# Nanobody variants against a Streptomyces ATPase domain

The target was a histidine kinase/HSP90-like ATPase domain-containing protein from Streptomyces.

Target sequence: MRIAAPLKARDARAEVSRLLAGVAGERCVNDALLVVSELISNADRHGGGLREFAAGVEDGHLWLEVADHSEVLPESAAHDPLVPGGFGWSLVRRLSAEARIRPWTAGDGPGKTIVVSLRLE

Starting nanobody, numbered sequentially rather than by an antibody scheme: EVQLVESGGGLVQPGGSLTLSCAASGSTSRINFMAWYRQAPGKKRELVAGITRRGITRYMDSVKGRFTISRDNAKNSVYLQMNSLRAEDTAVYYCAAELMFPVVEDGEPIYWGQGTLVTVSS

The two are predicted to dock like this:
């Protein structure tokens, strides 16, 4: 599914919970909901606001995608492990199988898309 | 290893339409972004449109509203519907695919197709 802003973290978590119902165990669902919350919070606090959220299940993985309004990468902003209080990126990395960030400037302004996959168990 | 095959290019009059297709094969499970680039003679290759695995899209300014990128994950294919074509859209169009990587990556592997020529001429 894809959902344009505005979208609150609780609503994104509810959609992901529905998507995973009957296909993932409780621990996996809880981990996915934590990742969703961190990605949406990052877009709101550091990304200039959420632009679009997308999620889907494919080949035993949950795919999560969050587009925002900033080309600033989490690593360059405050992802340094030596800086306390940064984006919860280390949690996202620990809980996901793979992640990628794609900056993209388009006709409607700067932005990036953060893509995360989580193995379902 | 990913292989990309484009089709659908050709000669078209200004104001006309074309649909480009690109089929991916090989190790496609790690493909996240697929995109169309174009390169006119004597110019740099430029990103025209891109689409994520879950369907989030981006377009360059000059094609927004005229071009539509879409993706069929079951067929591992990406499409570019080009409407209201103009002479400046004349170029070789290349399909590209980007893989998942660790968080934050500067030099990412990009797989390229061989290109398909689009000529917009009276």
């Amino acid at each position: 599914m894809r959902i344009a802003a505005p979208l609150k973290a609780r609503d994104a978590r509810a959609e992901v919970s529905r998507l995973l119902a009957g296909v993932a165990g409780e621990r996996c669902v809880n981990d996915a909901l934590l990742v969703v919350s961190e990605l949406i919070s990052n877009a709101d606090r550091h990304g200039g606001g959420l632009r679009e959220f997308a999620a889907g299940v494919e080949d035993g993985h949950l795919w999560l995608e969050v587009a925002d309004h900033s080309e600033v990468l989490p690593e360059s902003a405050a992802h340094d492990p030596l800086v306390p209080g940064g984006f919860g990126w280390s949690l996202v990395r620990r809980l996901s199988a793979e992640a990628r960030i794609r900056p993209w400037t388009a006709g409607d302004g700067p932005g990036k898309t953060i893509v995360v996959s989580l193995r379902l168990e | 290893e990913v292989q990309l095959v484009e089709s659908g290019g050709g000669l078209v009059q200004p104001g006309g339409s074309l649909t480009l297709s690109c089929a991916a094969s090989g190790s496609t499970s790690r493909i996240n972004f697929m995109a169309w680039y174009r390169q006119a003679p004597g110019k740099k290759r430029e990103l025209v449109a891109g689409i994520t695995r879950r369907g989030i899209t981006r377009y360059m300014d000059s094609v927004k509203g005229r071009f539509t990128i879409s993706r069929d994950n079951a067929k591992n294919s990406v499409y570019l519907q080009m409407n209201s074509l103009r002479a400046e859209d004349t170029a070789v169009y290349y399909c590209a695919a980007e893989l998942m990587f660790p968080v934050v990556e500067d030099g990412e592997p990009i797989y390229w197709g061989q290109g398909t020529l689009v000529t917009v001429s009276s």

All structures and binding outcomes here were predicted by computation, and none was measured in an assay.

## 1. R54→F

Binder R54, in CDR2, lay against target strand residues A54, A55, G56, W63 and E65 and formed a salt bridge with E58. Phenylalanine came out ahead in the prediction, and this variant became the incumbent. F54 covered much the same patch and kept the backbone hydrogen bond to target E65, while binder G55 gained one to target R2. A flat ring probably suited these small residues and the nearby tryptophan well enough to outweigh the lost salt bridge.

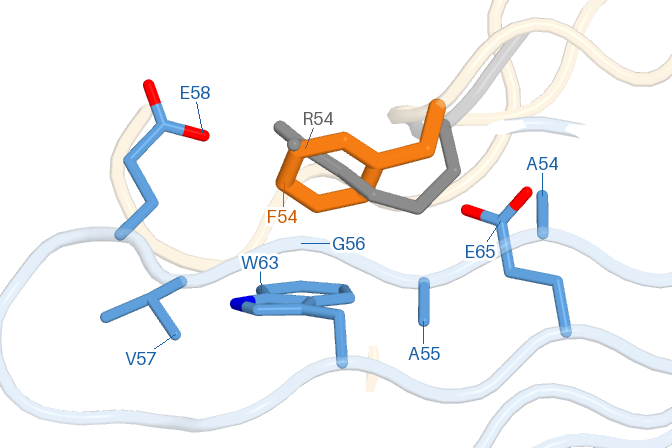
R54→F, with the old side chain gray, the new one orange and target residues, including G56, E58 and W63, blue. Throughout, dashed lines are the polar contacts of just the one model drawn; only those that persist from model to model count as bonds in the text.

## 2. F33→G and G50→L

Binder F33, in CDR1, rested on target R102 and W104, and G50, in CDR2, only grazed W104. The pair was predicted to be harmful and was dropped. L50 reached target W104, but G33 made no steady contact, and binder E108 lost its salt bridge to target R100. Losing the ring may have cost more than leucine supplied, though the substitutions were not separated.

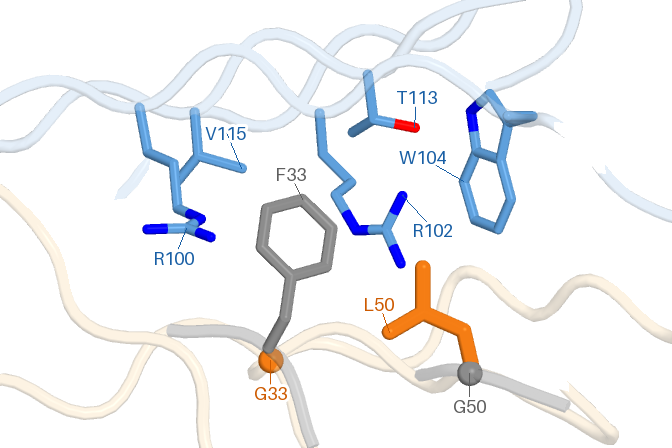
F33→G and G50→L near target R100, R102 and W104.

## 3. T52→H

Binder T52, in CDR2, sat against target E65 and hydrogen-bonded to it. Histidine came out far behind in the prediction, so threonine stayed. The variant could not be placed reliably on the target, leaving its contacts unknown. Possibly the imidazole was too bulky for a site that accommodated a small hydroxyl side chain.

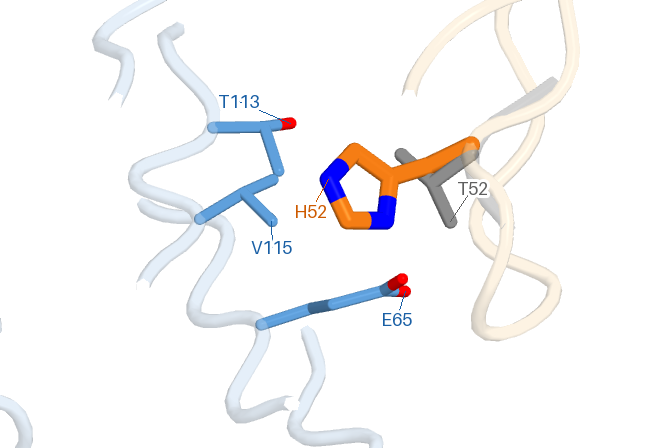
T52→H, laid onto the incumbent's pose, beside target E65, T113 and V115.

## 4. F101→V

In CDR3, binder F101 made a backbone-to-backbone hydrogen bond with target A99. Valine was predicted to be harmless but offered no advantage, and the incumbent stood. The bond survived, although binder E98 stopped packing against target R102. A main-chain contact could plausibly tolerate either side chain.

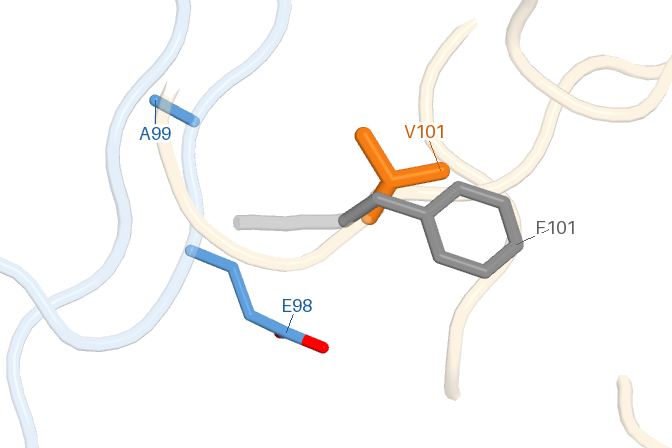
F101→V beside target E98 and A99.

## 5. G55→S and E98→R

Binder G55, in CDR2, bonded through its backbone to target R2, and binder E98, in CDR3, formed salt bridges with target R100 and R102. The prediction put this variant far behind, and it was discarded. S55 kept the backbone bond, but R98 brought a positive charge close to target R102, and the bond between binder F101 and target A99 disappeared. Charge repulsion was the likeliest cause, although a cost from serine could not be excluded.

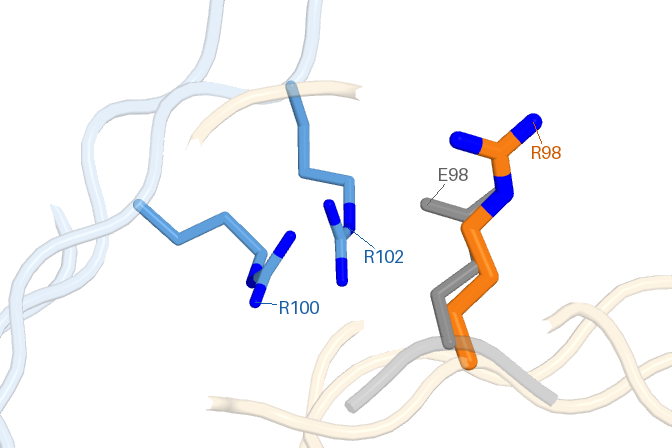
Binder E98→R near target R100 and R102.

## 6. F54→L and I56→N

Binder F54 covered the target patch around G56 and W63, while its CDR2 neighbor I56 touched target E52, A54, E65 and A67. Together the substitutions were predicted to be very harmful, and neither was kept. L54 still lay on the patch, but N56 only brushed its surroundings. The polar amide probably replaced isoleucine poorly against the two alanines, and losing the aromatic ring may have added to the cost.

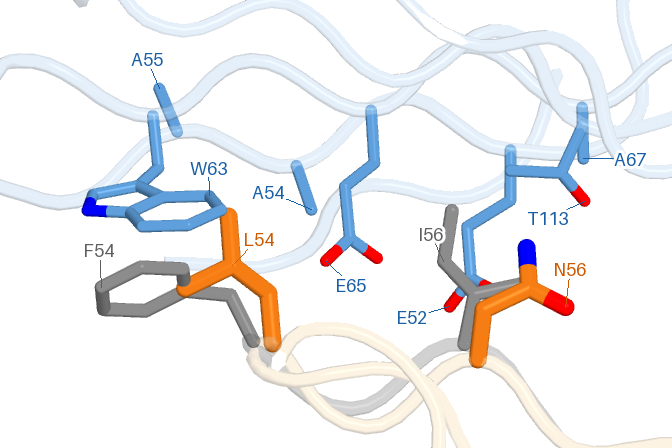
F54→L and I56→N with target A54, W63, E65 and A67.

## 7. N32→E and T57→A

Binder N32, in CDR1, contacted target W63 and V115, and T57, in CDR2, skimmed target W104. This variant came out level in the prediction and was not adopted. A57 had no lasting contact. E32 kept the packing and gained a salt bridge to target R102, but also approached the negative E65 of the target, so attraction and repulsion may have canceled.

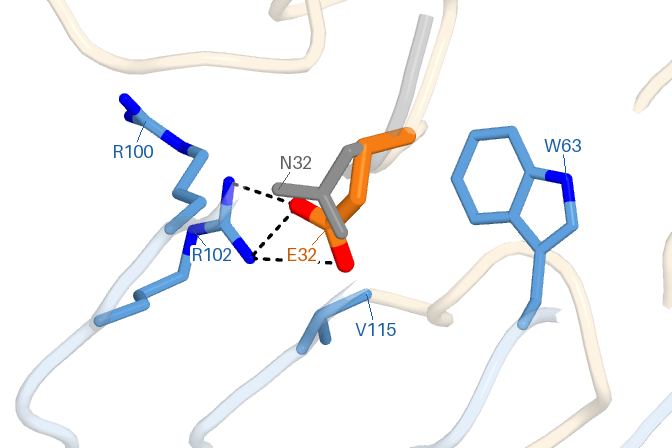
N32→E among target W63, R102 and V115.

## 8. Y59→L

Binder Y59, in CDR2, made only glancing contact with the target's A106, G107 and D108. Leucine was predicted to be harmless, with no gain to displace the incumbent. L59 had no steady partner, and binder E108 lost its packing against target R100. The tyrosine had apparently contributed little to the interface.

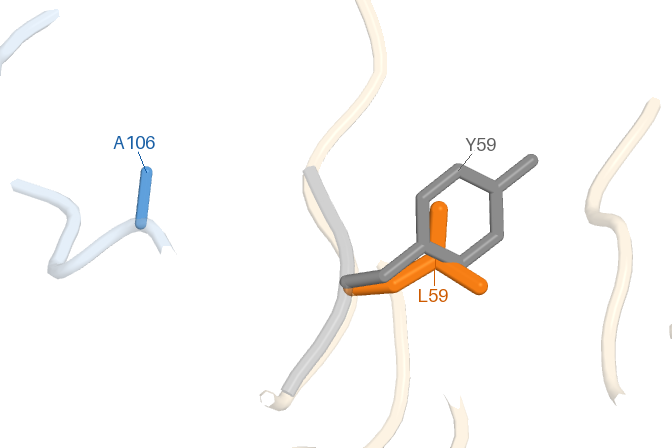
Y59→L near target A106.

## 9. G50→R and V104→D

Binder G50 scarcely reached target W104, and binder V104, in CDR3, had no stable contact. The combination was predicted to be helpful and became the incumbent. R50 lay against target R102 and W104, while D104 lightly touched R93 in a target helix. Arginine can stack against both tryptophan and other arginines, so it may have filled unused space, but neither substitution was tested alone.

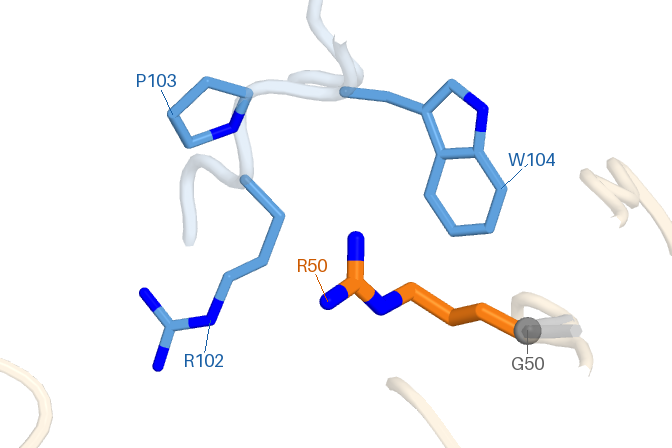
G50→R with target R102, P103 and W104.

## 10. M100→L

Binder M100, in CDR3, nestled among target W63, E98, A99, R100, V115 and V116. Leucine came out behind in the prediction, and methionine remained. L100 no longer touched target A99 or V116, and binder L99 lost its backbone bond to target R100. The branched side chain probably could not reach as far as the flexible methionine.

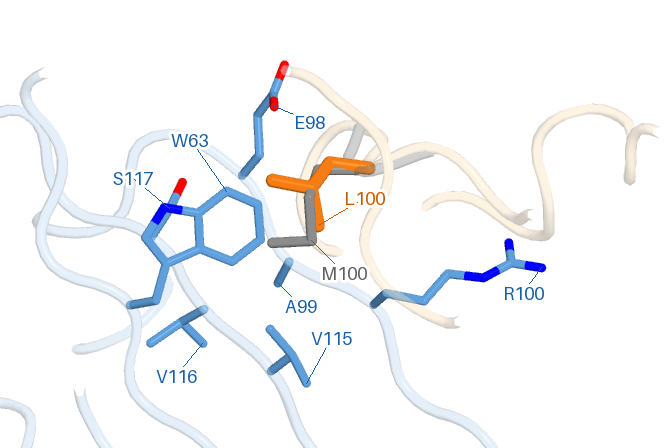
M100→L among target W63, A99, V115 and V116.

## 11. F54→Y and R58→Q

Binder F54 lay against target E58 and the adjoining patch. Binder R58, also in CDR2, touched target W104 and bonded to the backbone of target A106 and G109, but sat near the target's positive R51. The prediction showed a tie, leaving the incumbent in place. Y54 kept most of the ring's packing and hydrogen-bonded to target E58. Q58 still touched W104, shedding both the repulsion and the hydrogen bonds. Either ring seemed acceptable at position 54, unless the two substitutions offset each other.

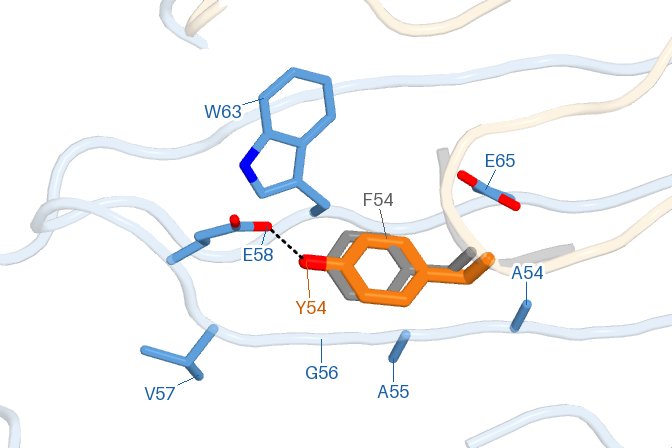
F54→Y beside target G56, E58 and W63.

## 12. F54→T

The ring of binder F54 spanned target A55, G56, E58, W63 and E65. Replacing it with threonine was predicted to be very harmful, so phenylalanine stayed. T54 added a hydrogen bond to target E65 but no longer reached G56, E58 or W63. Broad coverage appeared to matter more here than an extra polar bond.

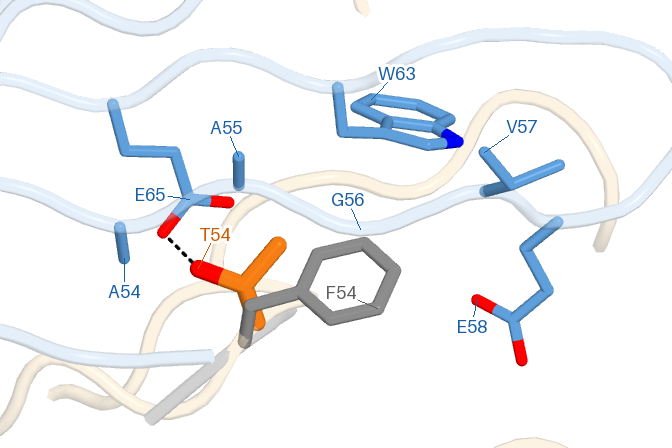
F54→T with target A55, W63 and E65.

## 13. F33→D

In this incumbent, binder F33 leaned on target R100, R102, T113 and V115. Aspartate fell behind in the prediction and was not retained. D33 only grazed target R102, and binder L99 and F101 lost their backbone bonds to the target. Despite the nearby arginines, this position seemed to need a broad packing surface more than a negative charge.

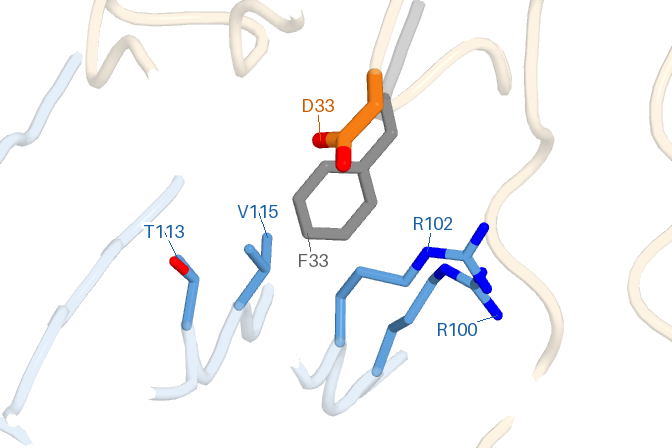
F33→D near target R100, R102, T113 and V115.

## 14. N32→L and M100→R

Binder N32 and M100 both touched target W63 and V115, with methionine also reaching target E98, A99, R100 and V116. The variant came out far behind in the prediction and was set aside. L32 contacted target W63 and R100. The new arginine formed a salt bridge with target E98, but binder R30 lost its own bridge to that residue, and neither new side chain touched V115. A charge probably suited the methionine's largely nonpolar site poorly, though leucine may have shared the blame.

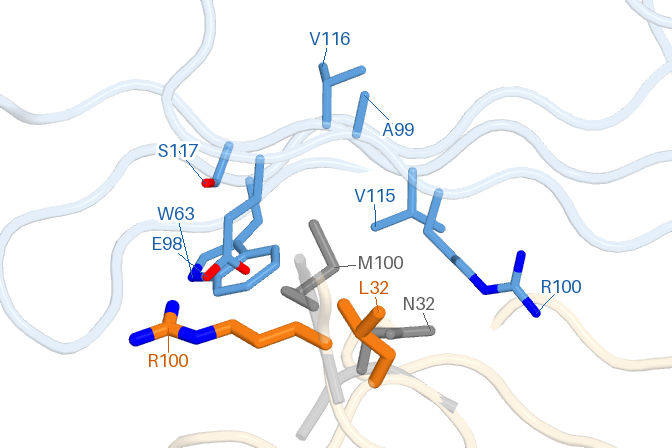
M100→R and N32→L with target W63, E98 and V115.

## 15. F101→V

Binder F101 still bonded to the backbone of target A99, now in an incumbent carrying R50 and D104. Valine came out ahead in the prediction and was carried forward. The bond persisted, binder V103 shifted its packing from target A99 to A97, and binder P109 gained a backbone bond to target R100. Because the same substitution had been neutral in variant 4, its benefit probably depended on the intervening changes, perhaps through the way CDR3 settled.

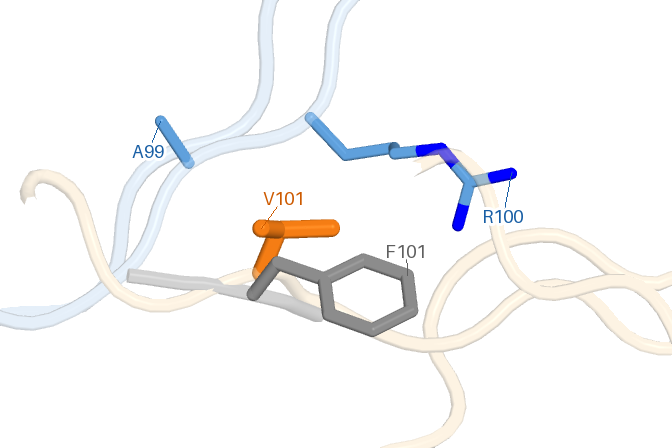
F101→V beside target A99 and R100.

## 16. E98→N

Binder E98 lay against target R100 and R102 and formed salt bridges with both. Asparagine was predicted to be very harmful, and the incumbent held. No dependable bound arrangement emerged, so there were no new contacts to interpret. Taken with variant 5, the result suggested that the arginine pair needed an acidic partner here.

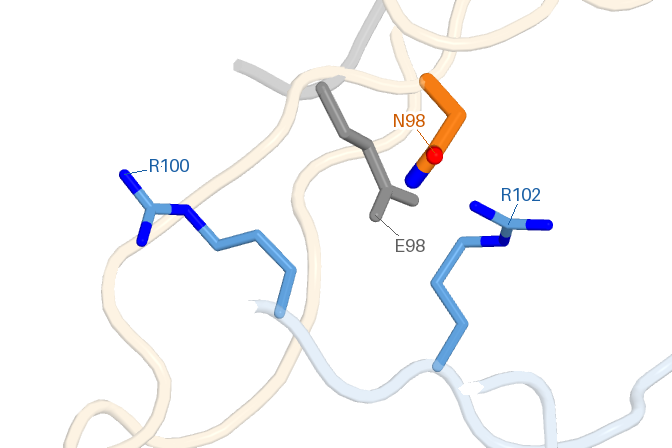
Binder E98→N near target R100 and R102.

## What the predictions favored

The best design was variant 15, which carried G50→R, R54→F, F101→V and V104→D and came out far ahead of the start in the prediction.

Final sequence: EVQLVESGGGLVQPGGSLTLSCAASGSTSRINFMAWYRQAPGKKRELVARITRFGITRYMDSVKGRFTISRDNAKNSVYLQMNSLRAEDTAVYYCAAELMVPVDEDGEPIYWGQGTLVTVSS

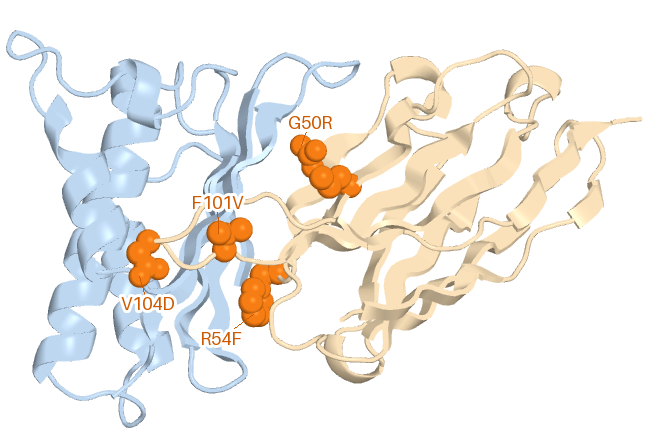
The whole final complex, with the target pale blue, the binder pale orange and side chains that differ from the start as orange spheres.

The predictions favored a binder that covered the target's strands with broad side chains. This meant an aromatic ring at binder position 54 over target G56 and W63, phenylalanine at 33 against target R102 and V115, and methionine at 100 reaching target A99 and V116. A nonpolar residue at binder position 56 probably mattered too. The favored polar anchors were the small binder T52, bonded to target E65, and the acidic binder E98, paired with target R100 and R102.

Binder R50 and D104 were favored as a pair, and V101 once they were present, while positions 57 and 59 appeared tolerant. The changes to avoid in the binder were small residues at 33 or 54, histidine at 52, leucine at 100 and loss of the negative charge at 98. On the evidence of paired substitutions, a polar residue at 56 and a positive charge at 100 were probably unfavorable as well.